Side-chain replacements in a nanobody against a Romboutsia recombinase

Target, a resolvase/invertase-type recombinase catalytic domain-containing protein from Romboutsia, possibly a single domain of it: MSHPIDNYINYKNENVAIYTKKEFENQNIYEHMVGKVSWMHIELEDFGVNIIEFIDSHEEGSYKEINRLIKSVNQGEIQAVLVWDFNEIPLELRISLVEECSKRNVYIDGFLTSLEIKDNN

Starting nanobody (VHH): QVQLVESGGGSVQAGGSLRLSCVASGDISNFVLLGWFRQAPGKEREGVAALIISLGETYYADSVKGRFTVSLDNAKNTVYLQMNSLKPEDTALYYCAAISRDNRNRLDRMKYQYWGQGTQVTVSA

Predicted starting complex, target first:
Amino acid sequence: MSHPIDNYINYKNENVAIYTKKEFENQNIYEHMVGKVSWMHIELEDFGVNIIEFIDSHEEGSYKEINRLIKSVNQGEIQAVLVWDFNEIPLELRISLVEECSKRNVYIDGFLTSLEIKDNN
Amino acid sequence: QVQLVESGGGSVQAGGSLRLSCVASGDISNFVLLGWFRQAPGKEREGVAALIISLGETYYADSVKGRFTVSLDNAKNTVYLQMNSLKPEDTALYYCAAISRDNRNRLDRMKYQYWGQGTQVTVSA
Repeated sequence: MSHPIDNYINYKNENVAIYTKKEFENQNIYEHMVGKVSWMHIELEDFGVNIIEFIDSHEEGSYKEINRLIKSVNQGEIQAVLVWDFNEIPLELRISLVEECSKRNVYIDGFLTSLEIKDNN
Repeated sequence: QVQLVESGGGSVQAGGSLRLSCVASGDISNFVLLGWFRQAPGKEREGVAALIISLGETYYADSVKGRFTVSLDNAKNTVYLQMNSLKPEDTALYYCAAISRDNRNRLDRMKYQYWGQGTQVTVSA
């Protein structure tokens, strides 16, 4: 497998989903001051992909967008998925998303998880 | 070899204005993110403002929103921080910093790699 950024090199003009939950205060989390959605756009910007945003509110019990994402993957509308952090997704829905991506041969990656996985190798 | 050089610091009375400049020694379009930071004596360094080159998006610390504006002049390879309505609390050493588009190290993707030497801003009451 090439460098993780290179994972999207073959997705020009393809639909790539990004997923996260809204943040309360971006500046308080990171020195760089930049929001999660913006970082995911930066990650994908060089590949000419069509970014489709799925962003849930931080309100309890609001999982409308992750369910919409799972449905879109099931319907063949999404070719790759980038989530900010898999831990933002309740376990049952996380399993459903990963399983649906596997069935549909949809690449799935985590922005934070990918950083951590590479460090441990 | 990227180098960042700040200038424009100085002393000013409260309510005054200063414009800081940060000149980059490479094509500034090679950066993903440009930021301004400050550090007062005995305090931790804090973020002041950030500019995402490709998106044109800007971010500001709550303490400076509405008073400070970051901008870019590609032709001069220069990022500016316009500081208006200055307060004594803005007294600090101000740094510019950058994240390169070429930095594909996973550990460092969200960390600034290049830092200037700093320029002093002093705001008297």

The target site combines a loop stretch, E31 to G35, with a helical face bearing S38, W39, I42 and the acidic E43, E45 and D46. The nanobody meets it with all three complementarity-determining regions (CDRs) and some framework. Residues are numbered sequentially along each chain, without an antibody numbering scheme.

All structures and effects here are computed, and none has been checked by experiment. Each mutant is built on and compared with the current lead, initially the starting nanobody. Every replacement is in the binder.

1. What does I99->Y do in CDR3? It is predicted to be severely damaging. Binder I99 packs against target W39, whereas the tyrosine mutant has no reliable pose. A large ring with a polar tip may fit poorly where a compact hydrocarbon side chain sat. The starting design remains the lead.

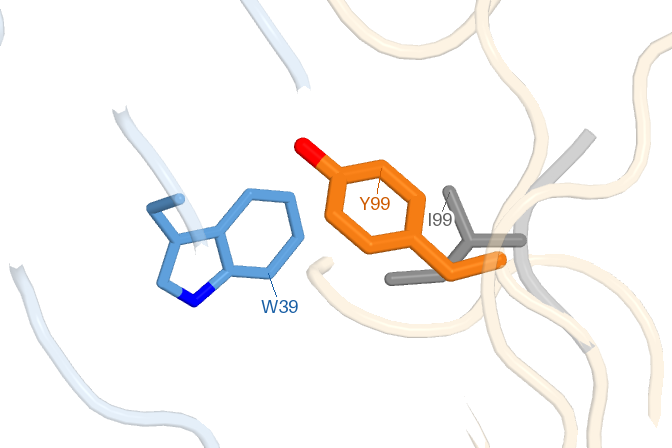
I99->Y beside target W39, with the mutant laid onto the lead's pose, the old side chain gray, the new one orange and target residues blue. Throughout, dashed lines are the polar contacts of just the one model drawn; a bond that most other predictions lack is treated as absent in the text.

2. How does I99->T fare? The modelled interface deteriorates sharply, and the mutant cannot be placed with confidence, so it is dropped. Threonine keeps isoleucine's branching but is shorter and carries a hydroxyl. It probably offers too little nonpolar surface to the ring of target W39.

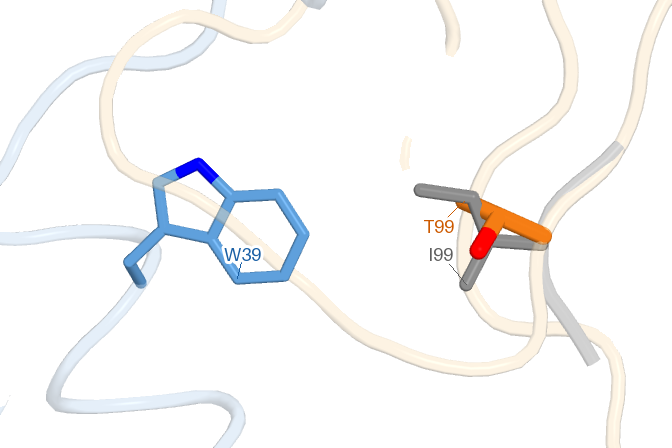
I99->T beside target W39, overlaid on the lead's pose.

3. What follows from L33->V in CDR1? The modelled interaction gets much stronger, and this mutant becomes the current lead. Valine packs against target V34 and W39, as leucine did, but the pose shifts: binder Y59 gains contact with target G35, while framework F37 leaves target E31. The shorter side chain may let the nanobody settle more comfortably while keeping this contact nonpolar.

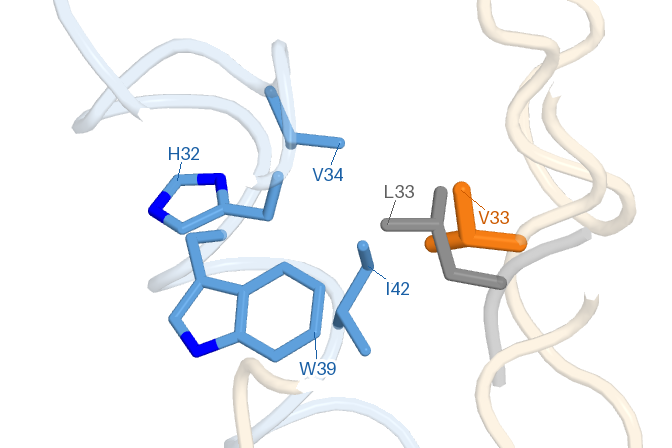
L33->V with target H32, V34, W39 and I42.

4. What is the effect of I52->V + N103->S + R104->P? The combination is predicted to be highly damaging and is discarded. In the lead, CDR2 residue I52 packs against target V34 and I42, while N103 and R104 in CDR3 have no stable target contact. The mutant yields no trustworthy pose. Proline could distort CDR3 by restricting its backbone, but no replacement is tested separately.

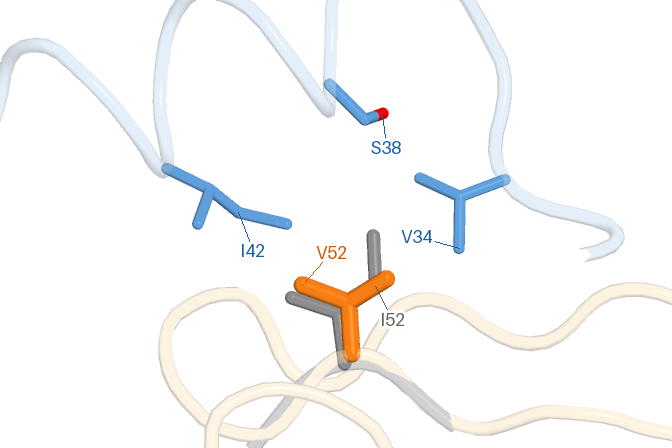
I52->V with target V34, S38 and I42, overlaid on the lead's pose.

5. How does I52->V + E57->I + Q113->D compare with the lead? The modelled interface improves, and all three replacements are carried forward. Binder V52 retains the packing on target V34 and I42. Position 57 in CDR2 gives up a hydrogen bond to target S38 and now only grazes it, and position 113 in CDR3 has no steady contact in either form. These contacts do not explain the gain, which belongs to the set. Valine at 52 is evidently acceptable here, casting suspicion on the CDR3 replacements in mutant 4.

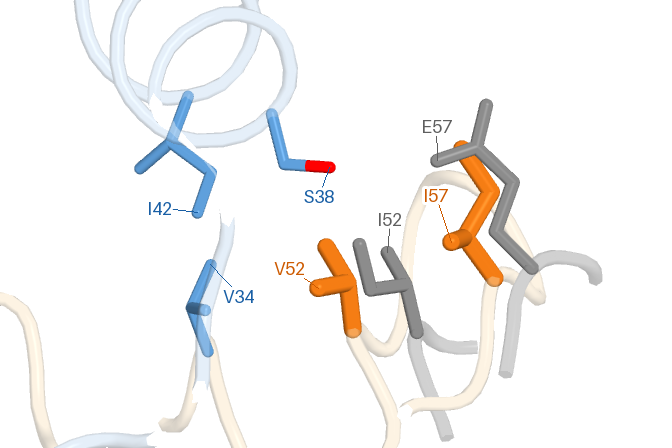
I52->V and E57->I with target V34, S38 and I42.

6. What happens with R101->I in CDR3? The modelled interaction becomes far weaker, so arginine stays. Binder R101 forms salt bridges with target E45 and D46 and a hydrogen bond to the backbone of target I42. Isoleucine's side chain can supply neither charge nor hydrogen bonds, which likely explains why the mutant has no dependable placement.

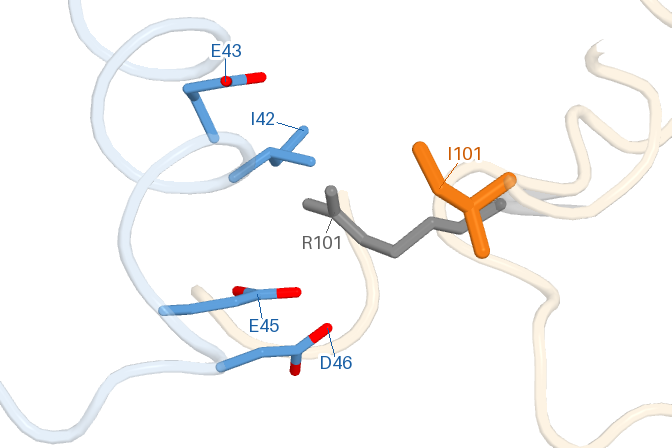
R101->I with target I42, E43, E45 and D46, overlaid on the lead's pose.

7. Where does I57->L + L107->N + Y112->W leave the design? It is predicted to be damaging, and the lead is unchanged. Binder position 57 still only brushes target S38, and 107 in CDR3 still has no steady contact. Tryptophan at 112, also in CDR3, keeps tyrosine's packing on target H32, but its hydrogen bond goes to the backbone of target E31 instead of H32. Binder R109 gains packing and a backbone hydrogen bond at target F111. The contacts give no clear cause, and show that added contacts need not mean a better design.

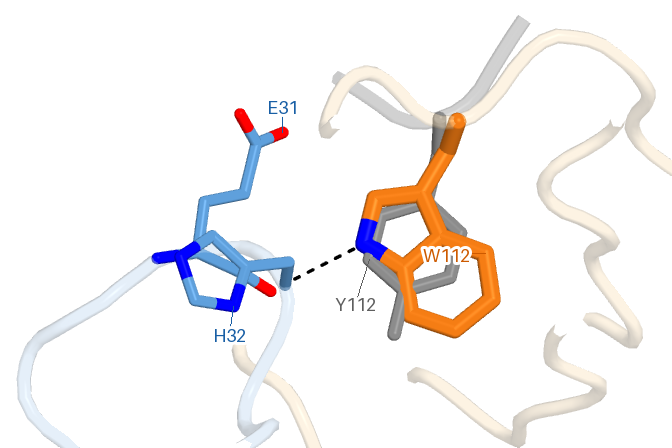
Y112->W with target E31 and H32.

8. What does A50->V + I99->T + R101->H bring? The modelled interface deteriorates greatly, leaving no credible pose, and the mutant is set aside. Binder A50 in CDR2 lightly touches target H32, M33 and V34, so valine might crowd them. Histidine is shorter than arginine and mostly uncharged at neutral pH, a doubtful partner for target E45 and D46. However, I99->T, next to target W39, was already very harmful alone, so the other two cannot be judged.

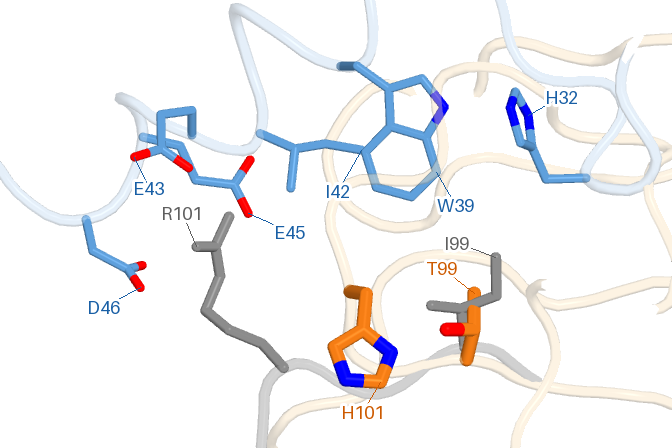
R101->H and I99->T with target H32, W39, I42, E43, E45 and D46, overlaid on the lead's pose.

9. How does the model respond to A50->Y + V52->I + Y112->S? The set is predicted to be very damaging and is not kept, with no pose reliable enough to read. Tyrosine at binder position 50 adds bulk where alanine already skims the target loop. Serine at 112 removes the ring that lay against target H32. Either seems a likelier cause than isoleucine at 52, which packed on target V34 and I42 in earlier leads.

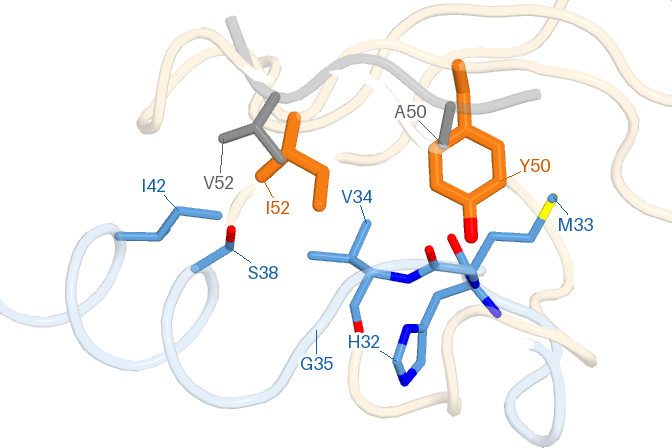
V52->I and A50->Y with target H32 to G35, S38 and I42, overlaid on the lead's pose.

10. What comes of N105->D in CDR3? It is predicted to be tolerated, with essentially no change, and the lead keeps asparagine. Neither residue makes a lasting target contact. Aspartate has nearly the same shape, and its negative charge presumably matters little without a close partner.

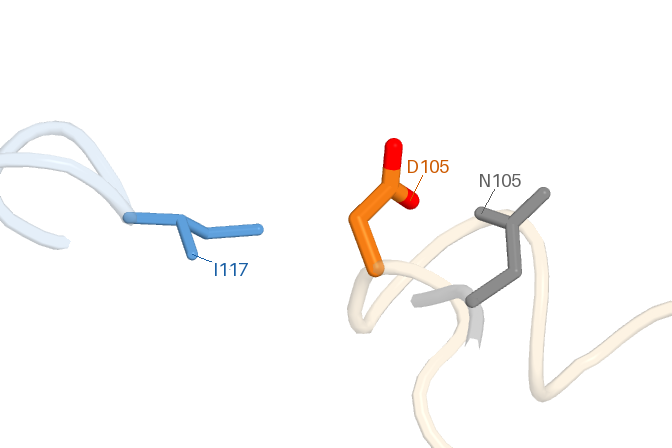
N105->D with target I117, the previous binder laid onto the new pose.

11. What is the result of A50->S + Y59->F + R101->K? The modelled interaction stays about as strong, and the lead stands. Binder S50 turns a glancing contact into packing on target M33 and a hydrogen bond to its backbone. In CDR2, F59 still packs on target M33, V34 and G35 and now on S38, but loses tyrosine's contact with Q27 and its hydrogen bonds to S38 and the G35 backbone. Binder K101 preserves the salt bridges to target E45 and D46, though not the bond to the I42 backbone. Gains and losses may cancel, and positive charge looks like the main requirement at 101.

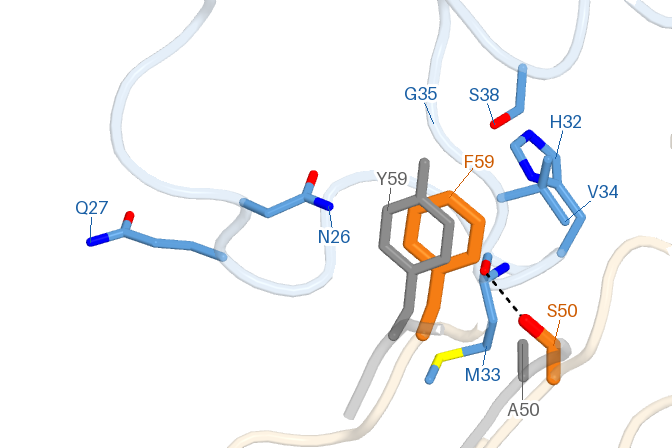
Y59->F and A50->S with target N26, Q27, H32 to G35 and S38.

12. How does CDR3 take I99->L + R106->W + R109->I? The modelled interaction gets much weaker, and the mutant, which has no convincing pose, is dropped. Leucine reshapes the side chain facing target W39, tryptophan adds bulk where binder R106 had no steady contact, and isoleucine cannot form the salt bridge that binder R109 made with target E43. Altered packing and lost charge are both plausible causes, but cannot be separated.

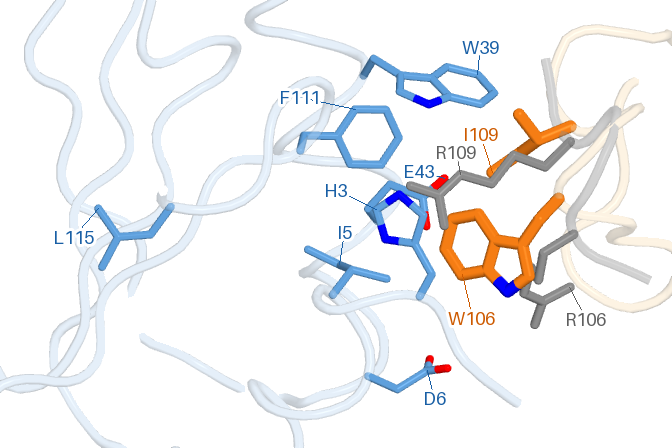
R106->W and R109->I with target H3, I5, D6, W39, E43, F111 and L115.

13. What does L55->P + I99->T + D108->Y do to the complex? Its modelled interface deteriorates severely, and the lead is retained. Binder L55 in CDR2 packs against target S38 and H41, while D108 in CDR3 has no regular partner. The mutant's placement is uncertain. Proline may disturb CDR2, but I99->T beside target W39 could account for the loss by itself.

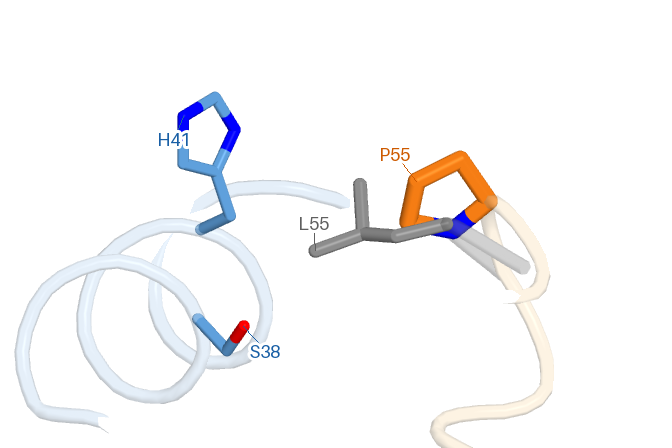
L55->P with target S38 and H41, overlaid on the lead's pose.

14. What about I99->S alone? This is predicted to be strongly damaging, so isoleucine stays. Small, polar serine offers little to pack against target W39, and no reliable pose emerges. Together with the tyrosine and threonine results, this suggests that the position needs a nonpolar side chain of about isoleucine's size.

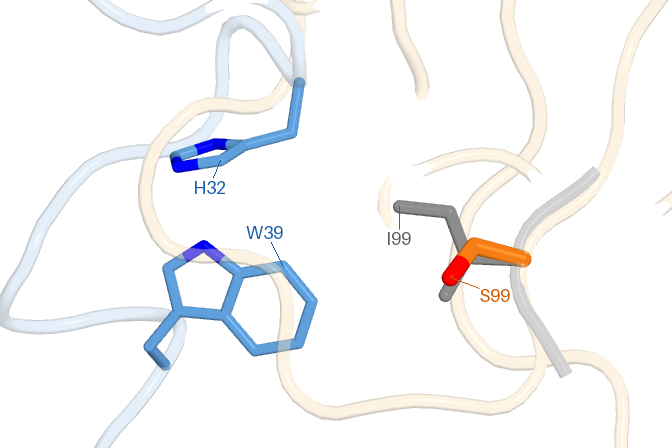
I99->S with target H32 and W39, overlaid on the lead's pose.

15. What is the outcome of L107->I in CDR3? The modelled interface is about as good as before, and the replacement is not adopted. Neither isomer holds a contact with the target, which fits the neutral result. Binder R104 picks up packing on target I5, without evident benefit.

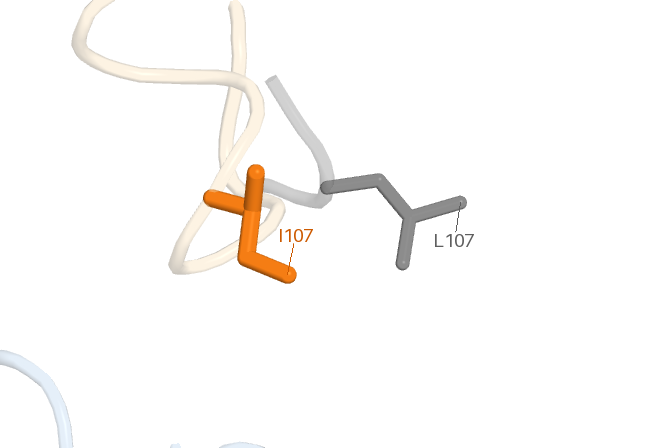
L107->I, with the previous binder laid onto the new pose and no target residue near enough to draw.

16. What does Y112->T change? The modelled interaction gets weaker, and tyrosine is kept. Binder Y112 packs on target H32 and hydrogen-bonds to its backbone, whereas threonine merely grazes target M33. The pose shifts, and target M33 trades its contact with binder Y59 for binder V33, F37 and I99. This rearrangement apparently cannot make up for tyrosine's lost hold on H32.

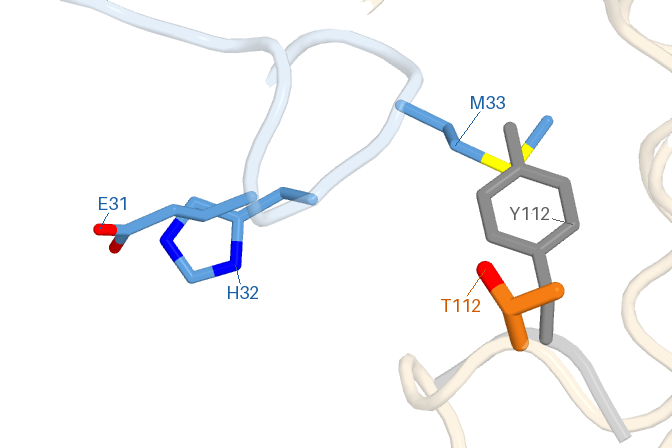
Y112->T with target E31, H32 and M33.

The best design overall is mutant 5, which differs from the start by L33->V + I52->V + E57->I + Q113->D. Its modelled interaction is far stronger than the starting one, although the predicted interface is only moderately confident.

Final nanobody: QVQLVESGGGSVQAGGSLRLSCVASGDISNFVVLGWFRQAPGKEREGVAALVISLGITYYADSVKGRFTVSLDNAKNTVYLQMNSLKPEDTALYYCAAISRDNRNRLDRMKYDYWGQGTQVTVSA

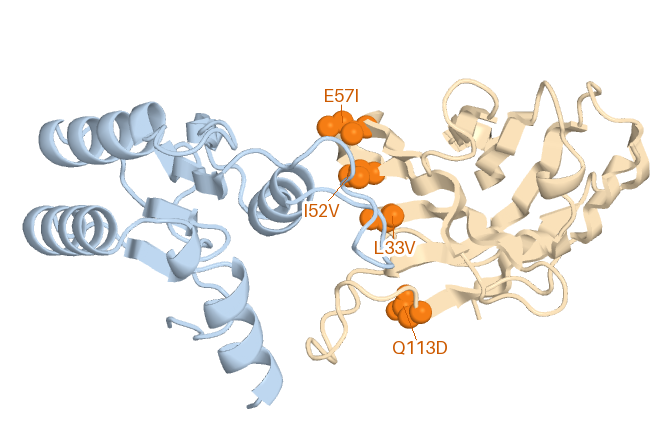
The whole final complex, with the target pale blue, the binder pale orange and side chains that differ from the start as orange spheres.

For this target, the predictions favor compact nonpolar side chains over V34, W39 and I42, supplied by binder V32, V33, V52 and I99. Valine clearly outperforms leucine at 33, and isoleucine is the only residue that fares well at 99. Binder L55 and M110 extend the packing toward target H41 and F111.

Around that core, the predictions favor a long, positive side chain at binder 101 facing target E45 and D46: arginine, or possibly lysine, which was tested only in combination. Binder R109 pairs with target E43, and S54 hydrogen-bonds to target E45. Along the target loop, the favored residues are tyrosine at binder 112, an aromatic ring at 59 and probably a small side chain at 50. Conservative replacements at 105 and 107 make little difference.

The changes to avoid, on these predictions, are small polar or bulky residues at 99, loss of the charge at 101 and shrinking Y112. Prolines at 55 or 104, bulk at 50 and removal of R109 also merit caution, though each was seen only alongside other replacements.